# A nanobody against the charged helical face of a DM13 domain-containing protein

A glutamate sat near the middle of the modelled site, on a helix bearing several other acidic side chains and a strip of hydrophobic ones. The target was a DM13 domain-containing protein from Candidatus Peregrinibacteria, and the binder was a nanobody of 121 residues. All structures and outcomes described here came from computation, so every ranking reflects a prediction and not a measured affinity.

Target sequence: MKKSSLLLCCTALLLTACGTGMRKQATLEERMANPLFAERYAEEMVDRMVEYAIRKDPLLEDTKKAALIEDARKEWLEKARVARKEQNKGIHGLLISINEDVKGEILYVGNTLYTDTVFDTAPGPNLHFYVTTVPDPRDVEFPDETAVDIGKLDSAYGAQAYAVPTVDDALQYQTAVLWDNDIGRLYGFAQLTK

Starting nanobody: QVQLVESGGRLVQTGGSLRLSCAASGDTSNVRIYGWFRQAPGKEREFVAAIFWNNGRTYYADSVAGRFTISRDNAKNTVALQMNSLKPEDTAIYYCAALDVAAESLGYNYWGQGTQVTVSS

Residues are numbered sequentially along each chain, not by an antibody convention. Each trial altered the parent, meaning the best design up to that point.

The central glutamate was the target's E51. In the starting model, the binder's CDR2 loop met it with F52, R57 and Y59, while R32 in CDR1 formed salt bridges with target E43 and D47. The binder's I33, L99, V101, L106 and Y108 covered the hydrophobic strip of V46, V50, A53 and I54. The backbone of V101 also reached R73, in a further helical stretch of the target.

## CDR2 and the acidic patch

Trial 1 compared F52Q and N55I together with the parent, and the variant's predicted binding was judged worse. The ring of binder F52 had rested on target D47 and E51, while N55 only grazed E44. The variant could not be placed on the target with confidence, so its new contacts were unknown and neither substitution could be singled out. It was discarded.

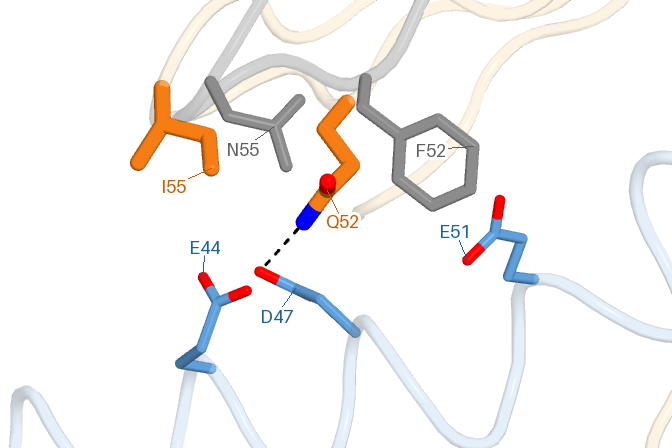
F52Q and N55I near target E44, D47 and E51, with old side chains in gray, new ones in orange and target residues in blue. Only one of the repeated predictions is pictured each time, with dashes for its possible hydrogen bonds; a bond that most other predictions lack is treated as absent in the text.

In trial 2, F52L alone made the predicted strength of binding shrink. Again no reliable pose emerged. Leucine offers less flat surface than phenylalanine and cannot hydrogen-bond through its side chain, so it may have given up packing on the target's two carboxylates with nothing in return. The parent stayed.

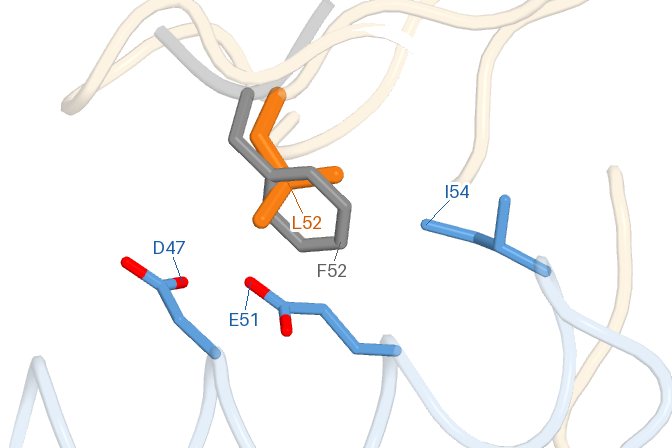
F52L beside target D47, E51 and I54.

For N55S with S105E, in trial 3, the model indicated improved binding. Binder S55 lost the faint touch on target E44, and position 105 in CDR3 had no stable contact before or after. The gains lay elsewhere: binder R57 packed against R48 and E51, and the backbone of A103 hydrogen-bonded to R73. The effect appeared indirect and could not be assigned to either substitution. Both were carried forward.

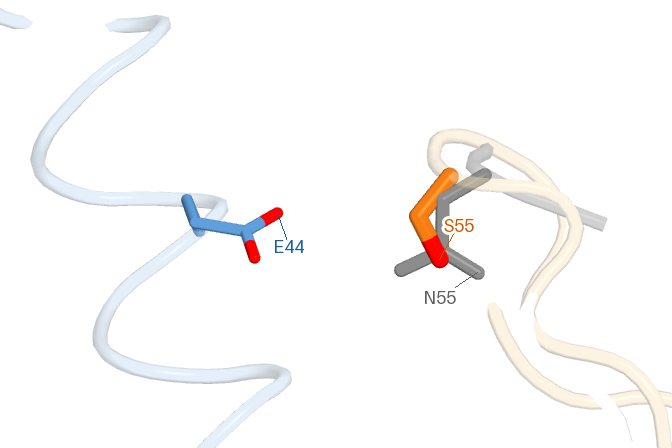
N55S near target E44.

## The hydrophobic strip and its charged border

Trial 4 set L99P against the new parent, and predicted binding was judged better. Leucine, at the base of CDR3, had packed on target V50, whereas proline only brushed I54. Around it, binder V101 gained L77, L106 gained I54, and E104 formed a salt bridge with K74, although F52 and R57 lost some packing. Proline restricts the backbone and may have settled the loop in a favorable shape. It was kept.

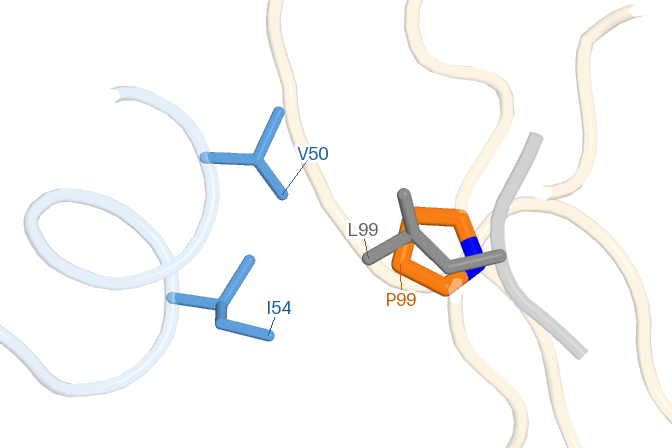
L99P beside target V50 and I54.

With R32G and N54R in trial 5, binding was expected to weaken. Binder R32 had packed on target E43 and D47 and formed salt bridges with both, while glycine scarcely reached D47. In CDR2, R54 turned a marginal contact into packing on E43 and E44 and a salt bridge with E43. The CDR3 contacts with L77 from V101 and with I54 from L106 also lapsed. The new arginine apparently did not make up for the old one, and the pair was dropped.

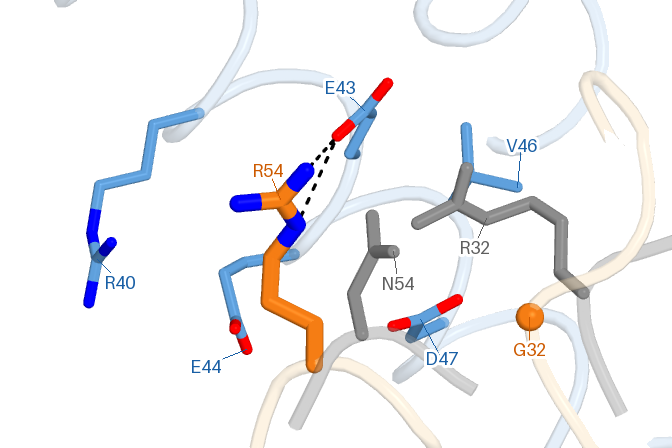
N54R and R32G near target R40, E43, E44, V46 and D47.

The model's output for F52N, in trial 6, was improved binding. Where the binder's ring had simply lain against target D47 and E51, asparagine hydrogen-bonded to both. Binder I33 also gained packing on these two residues, and R57 regained R48. A short amide able to donate hydrogen bonds probably suited the carboxylates better than either phenylalanine or leucine. N52 joined the parent, even though the three CDR3 contacts gained in trial 4 disappeared.

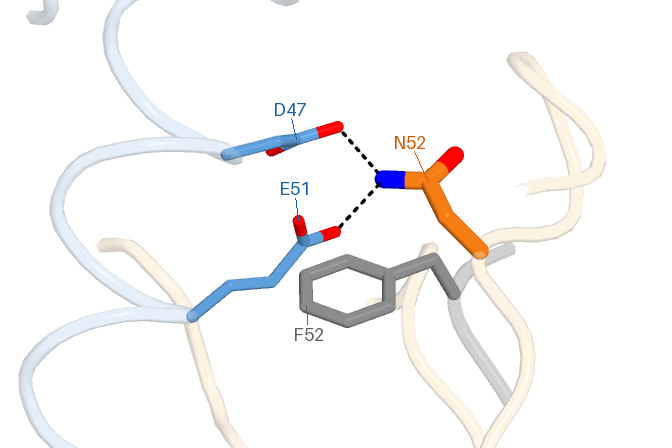
F52N beside target D47 and E51.

In trial 7, the N30G variant was assessed against that parent and predicted to bind worse. This CDR1 position made no lasting contact with either side chain, and the only change was added packing of binder L106 on target A53. The contacts did not explain the result, although glycine may have loosened the loop carrying R32 and I33. N30 was retained.

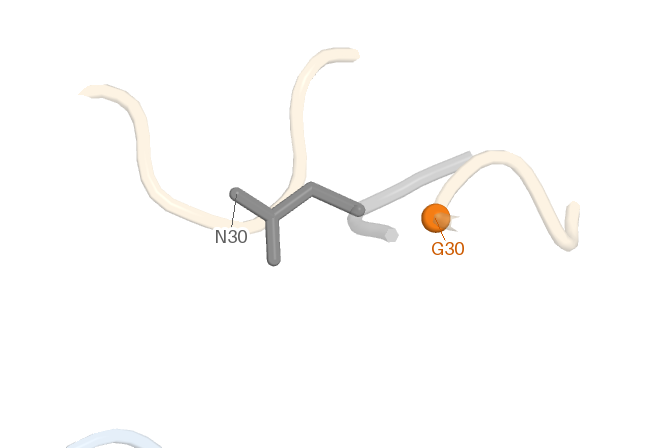
N30G, with no target residue close enough to be drawn.

## The side chains around the target's V50

For I33Y with L106F, in trial 8, the predicted strength of binding fell steeply. Binder I33 had packed on target D47, V50 and E51. Tyrosine left D47, reached I54 and hydrogen-bonded to E51. F106 kept leucine's contacts with V50 and R73 and added A53 and I54. Binder F47 and E104 found new contacts too, but R32 lost its salt bridge with E43 and its packing on E43 and D47. The two larger rings may have shifted the nanobody away from the acidic patch. Neither was kept.

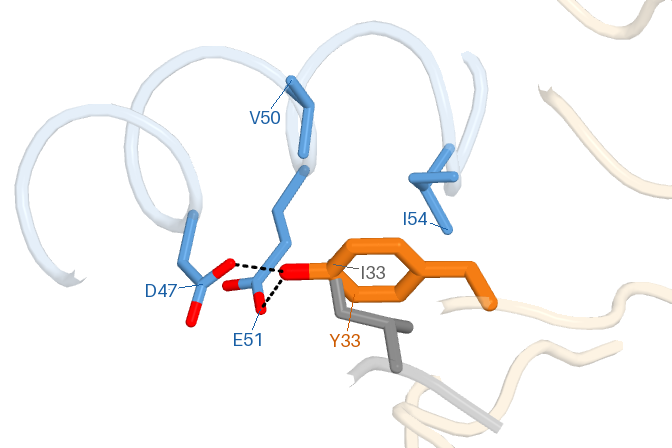
I33Y among target D47, V50, E51 and I54.

Modelling of L106Y alone, in trial 9, pointed to impaired binding. The tyrosine left target V50, packed on M49, A53, I69, E70 and R73, and hydrogen-bonded to the backbone of M49. Despite this and other new contacts, binder R32 lost its salt bridge with E43, and Y59 exchanged its hydrogen bond to R48 for one to R55. A ring here seemed to reposition the binder at the expense of existing interactions. Leucine stayed.

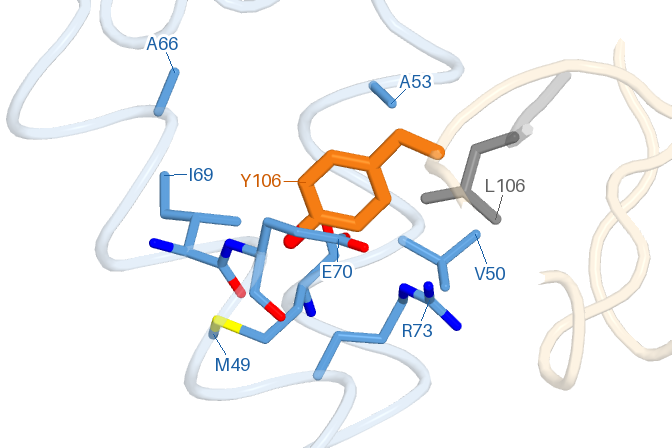
L106Y among target M49, V50, A53, I69, E70 and R73.

Trial 10 combined I33Y with the reversion S55N, and predicted binding was judged far worse than the parent's. Binder I33 had lain on target D47, V50 and E51, and S55 had been at the fringe of E44, but the variant gave no dependable pose. Both steep declines had included Y33, which suggested that it was too bulky, though it was never tested alone. The pair was rejected.

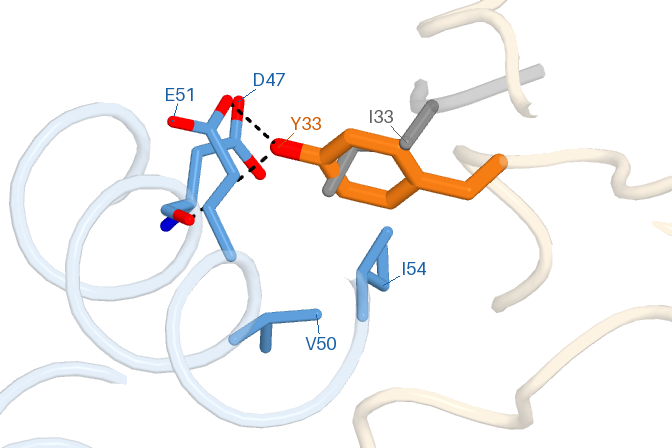
I33Y near target D47, V50, E51 and I54.

## The CDR3 rim and the polar flank

With A103Q in trial 11, the computed strength of binding declined. Binder residue 103 hydrogen-bonded to target R73 through its backbone, and glutamine preserved that bond, while E104 recovered its salt bridge with K74. The longer side chain found no partner of its own, and the contacts offered no clear cause for the decline. Alanine remained.

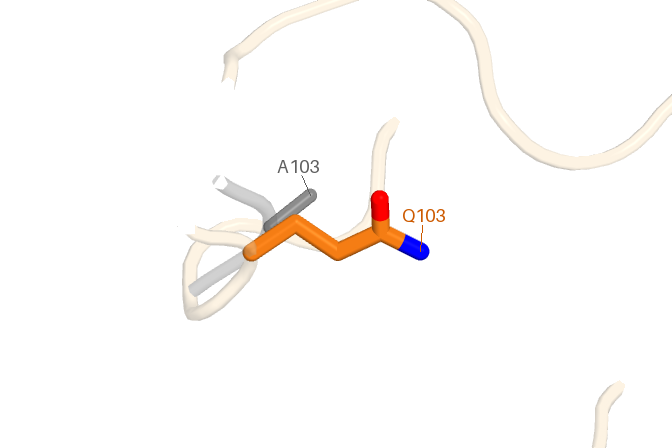
A103Q, with no target residue near enough to be shown.

For G107W, in trial 12, the model returned essentially unaltered binding. Glycine had been just within reach of target I54, and tryptophan packed on A53. Binder I33 gained I54, and framework residue F37 met I54 and K56. Against this, R32 lost its salt bridge with E43 and Y59 its hydrogen bond to R48. The added packing seemed roughly to offset the polar losses, and the parent was left unchanged.

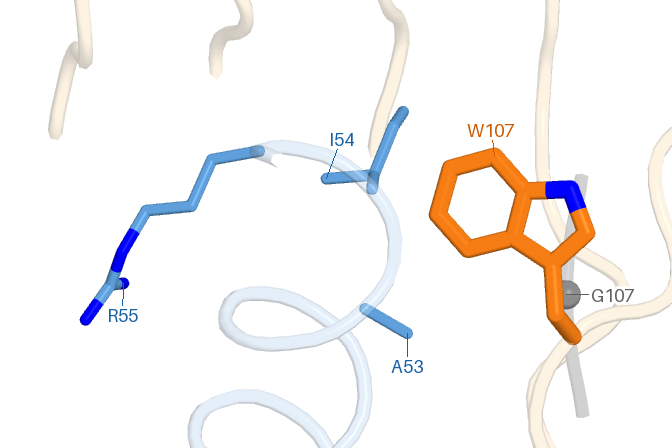
G107W near target A53, I54 and R55, with the old binder laid onto the new pose.

Trial 13 weighed R32H against the parent, and its modelled binding was judged worse. Histidine packed on target D47 and hydrogen-bonded to it, but both of arginine's salt bridges were gone, as was the packing on E43. Binder I33 traded D47 for I54, and E104 paired with K74. Being shorter and mostly neutral, histidine probably could not span two carboxylates, a reading consistent with the earlier glycine variant. R32 stayed.

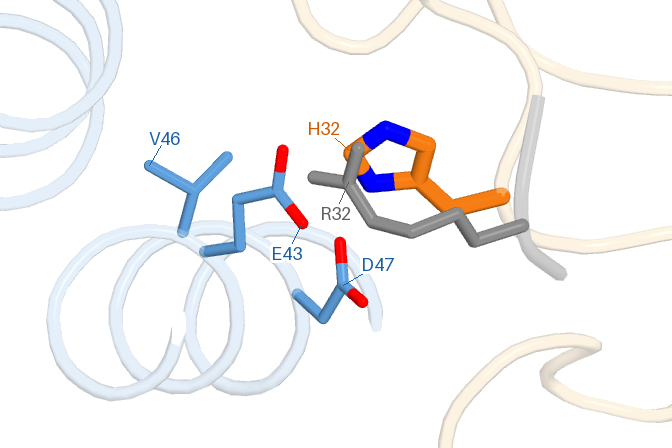
R32H beside target E43, V46 and D47.

In trial 14, L106P lowered the expected strength of binding. Proline packed on target E70 in place of V50 and R73. Binder I33 and F47 gained I54, and the backbone of E104 bonded to R73, but Y59 lost its hydrogen bond to R48. As with tyrosine, the pose appeared to shift, suggesting that leucine's size and shape fitted this spot. The substitution was not adopted.

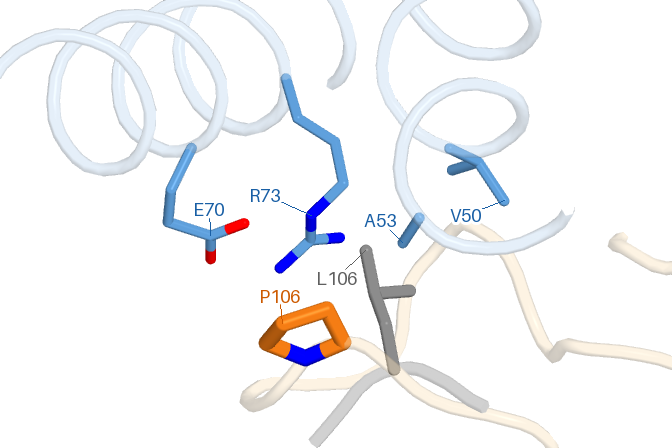
L106P near target V50, A53, E70 and R73.

The prediction for N52G with R57H, in trial 15, was impaired binding. Glycine gave up the hydrogen bonds from binder N52 to target D47 and E51. Histidine hydrogen-bonded to R48 and relieved the closeness of two positive charges, but forfeited the salt bridges from R57 to E44 and E51. New contacts, including a hydrogen bond from binder S55 to E51, apparently could not compensate. The share of each substitution was unresolved, and both were dropped.

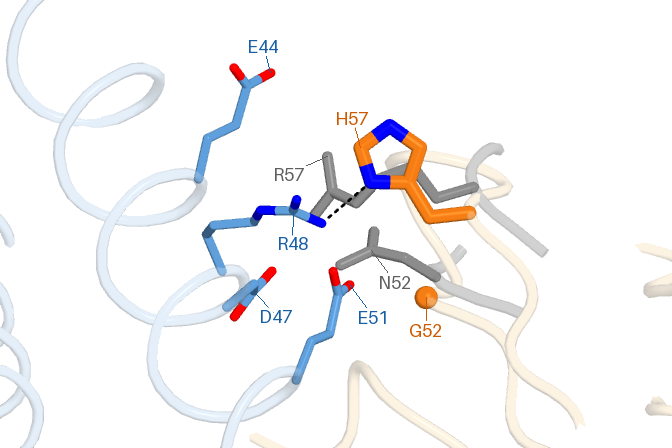
R57H and N52G near target E44, D47, R48 and E51.

Trial 16 tested N52A with A103G, and the variant was predicted to bind worse than the parent. Binder A52 made only glancing contact with target E51, without asparagine's hydrogen bonds. G103 kept the backbone bond to R73, and L106 gained A53. Loss of the amide was the more visible explanation, although glycine could also have made CDR3 more flexible. The parent stood.

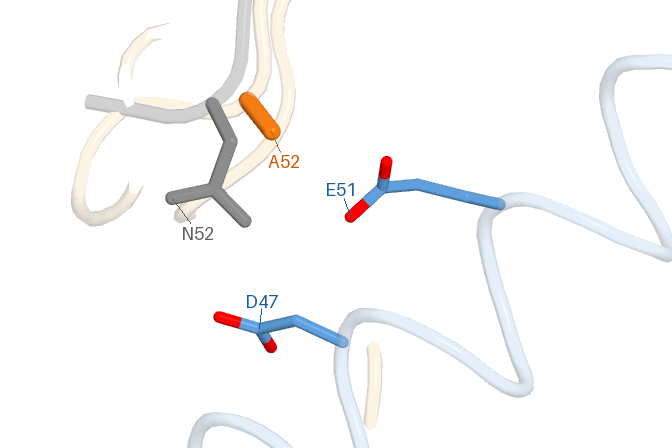
N52A beside target D47 and E51.

## What the site asked of a binder

The best design overall came from trial 6 and carried F52N, N55S, L99P and S105E. Its interface was modelled with confidence, and its predicted binding was far better than that of the start.

Final nanobody: QVQLVESGGRLVQTGGSLRLSCAASGDTSNVRIYGWFRQAPGKEREFVAAINWNSGRTYYADSVAGRFTISRDNAKNTVALQMNSLKPEDTAIYYCAAPDVAAEELGYNYWGQGTQVTVSS

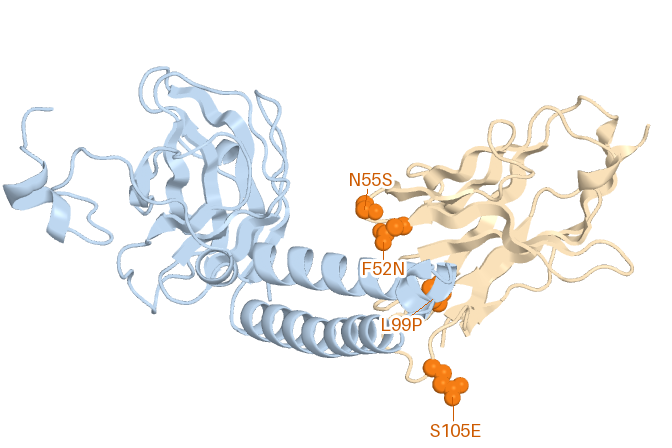
The final complex, with the target in pale blue, the binder in pale orange and the side chains that differ from the start as orange spheres.

On the target's acidic patch of E43, E44, D47 and E51, the predictions favored positive charges and hydrogen-bond donors. Binder R32 bridged E43 and D47, R57 bridged E44 and E51, and the short amide of N52 bonded to D47 and E51. Y59 added hydrogen bonds to R48 and E51.

Over the hydrophobic strip, they favored aliphatic side chains of modest size. Binder I33, P99, V101 and L106 all packed on target V50 in the final model, with P99 and Y108 covering I54. Beyond them, A102 rested on L77, and the backbone at 101 and 103 held R73, with alanine preferred to glutamine at 103.

The predictions argued against replacing the arginines or N52, against rings at binder positions 33 and 106, and against proline at 106 or glycine at 30, although some of these were seen only in pairs. Extra hydrophobic contacts brought no predicted gain when they came at the expense of the polar network on the acidic helix.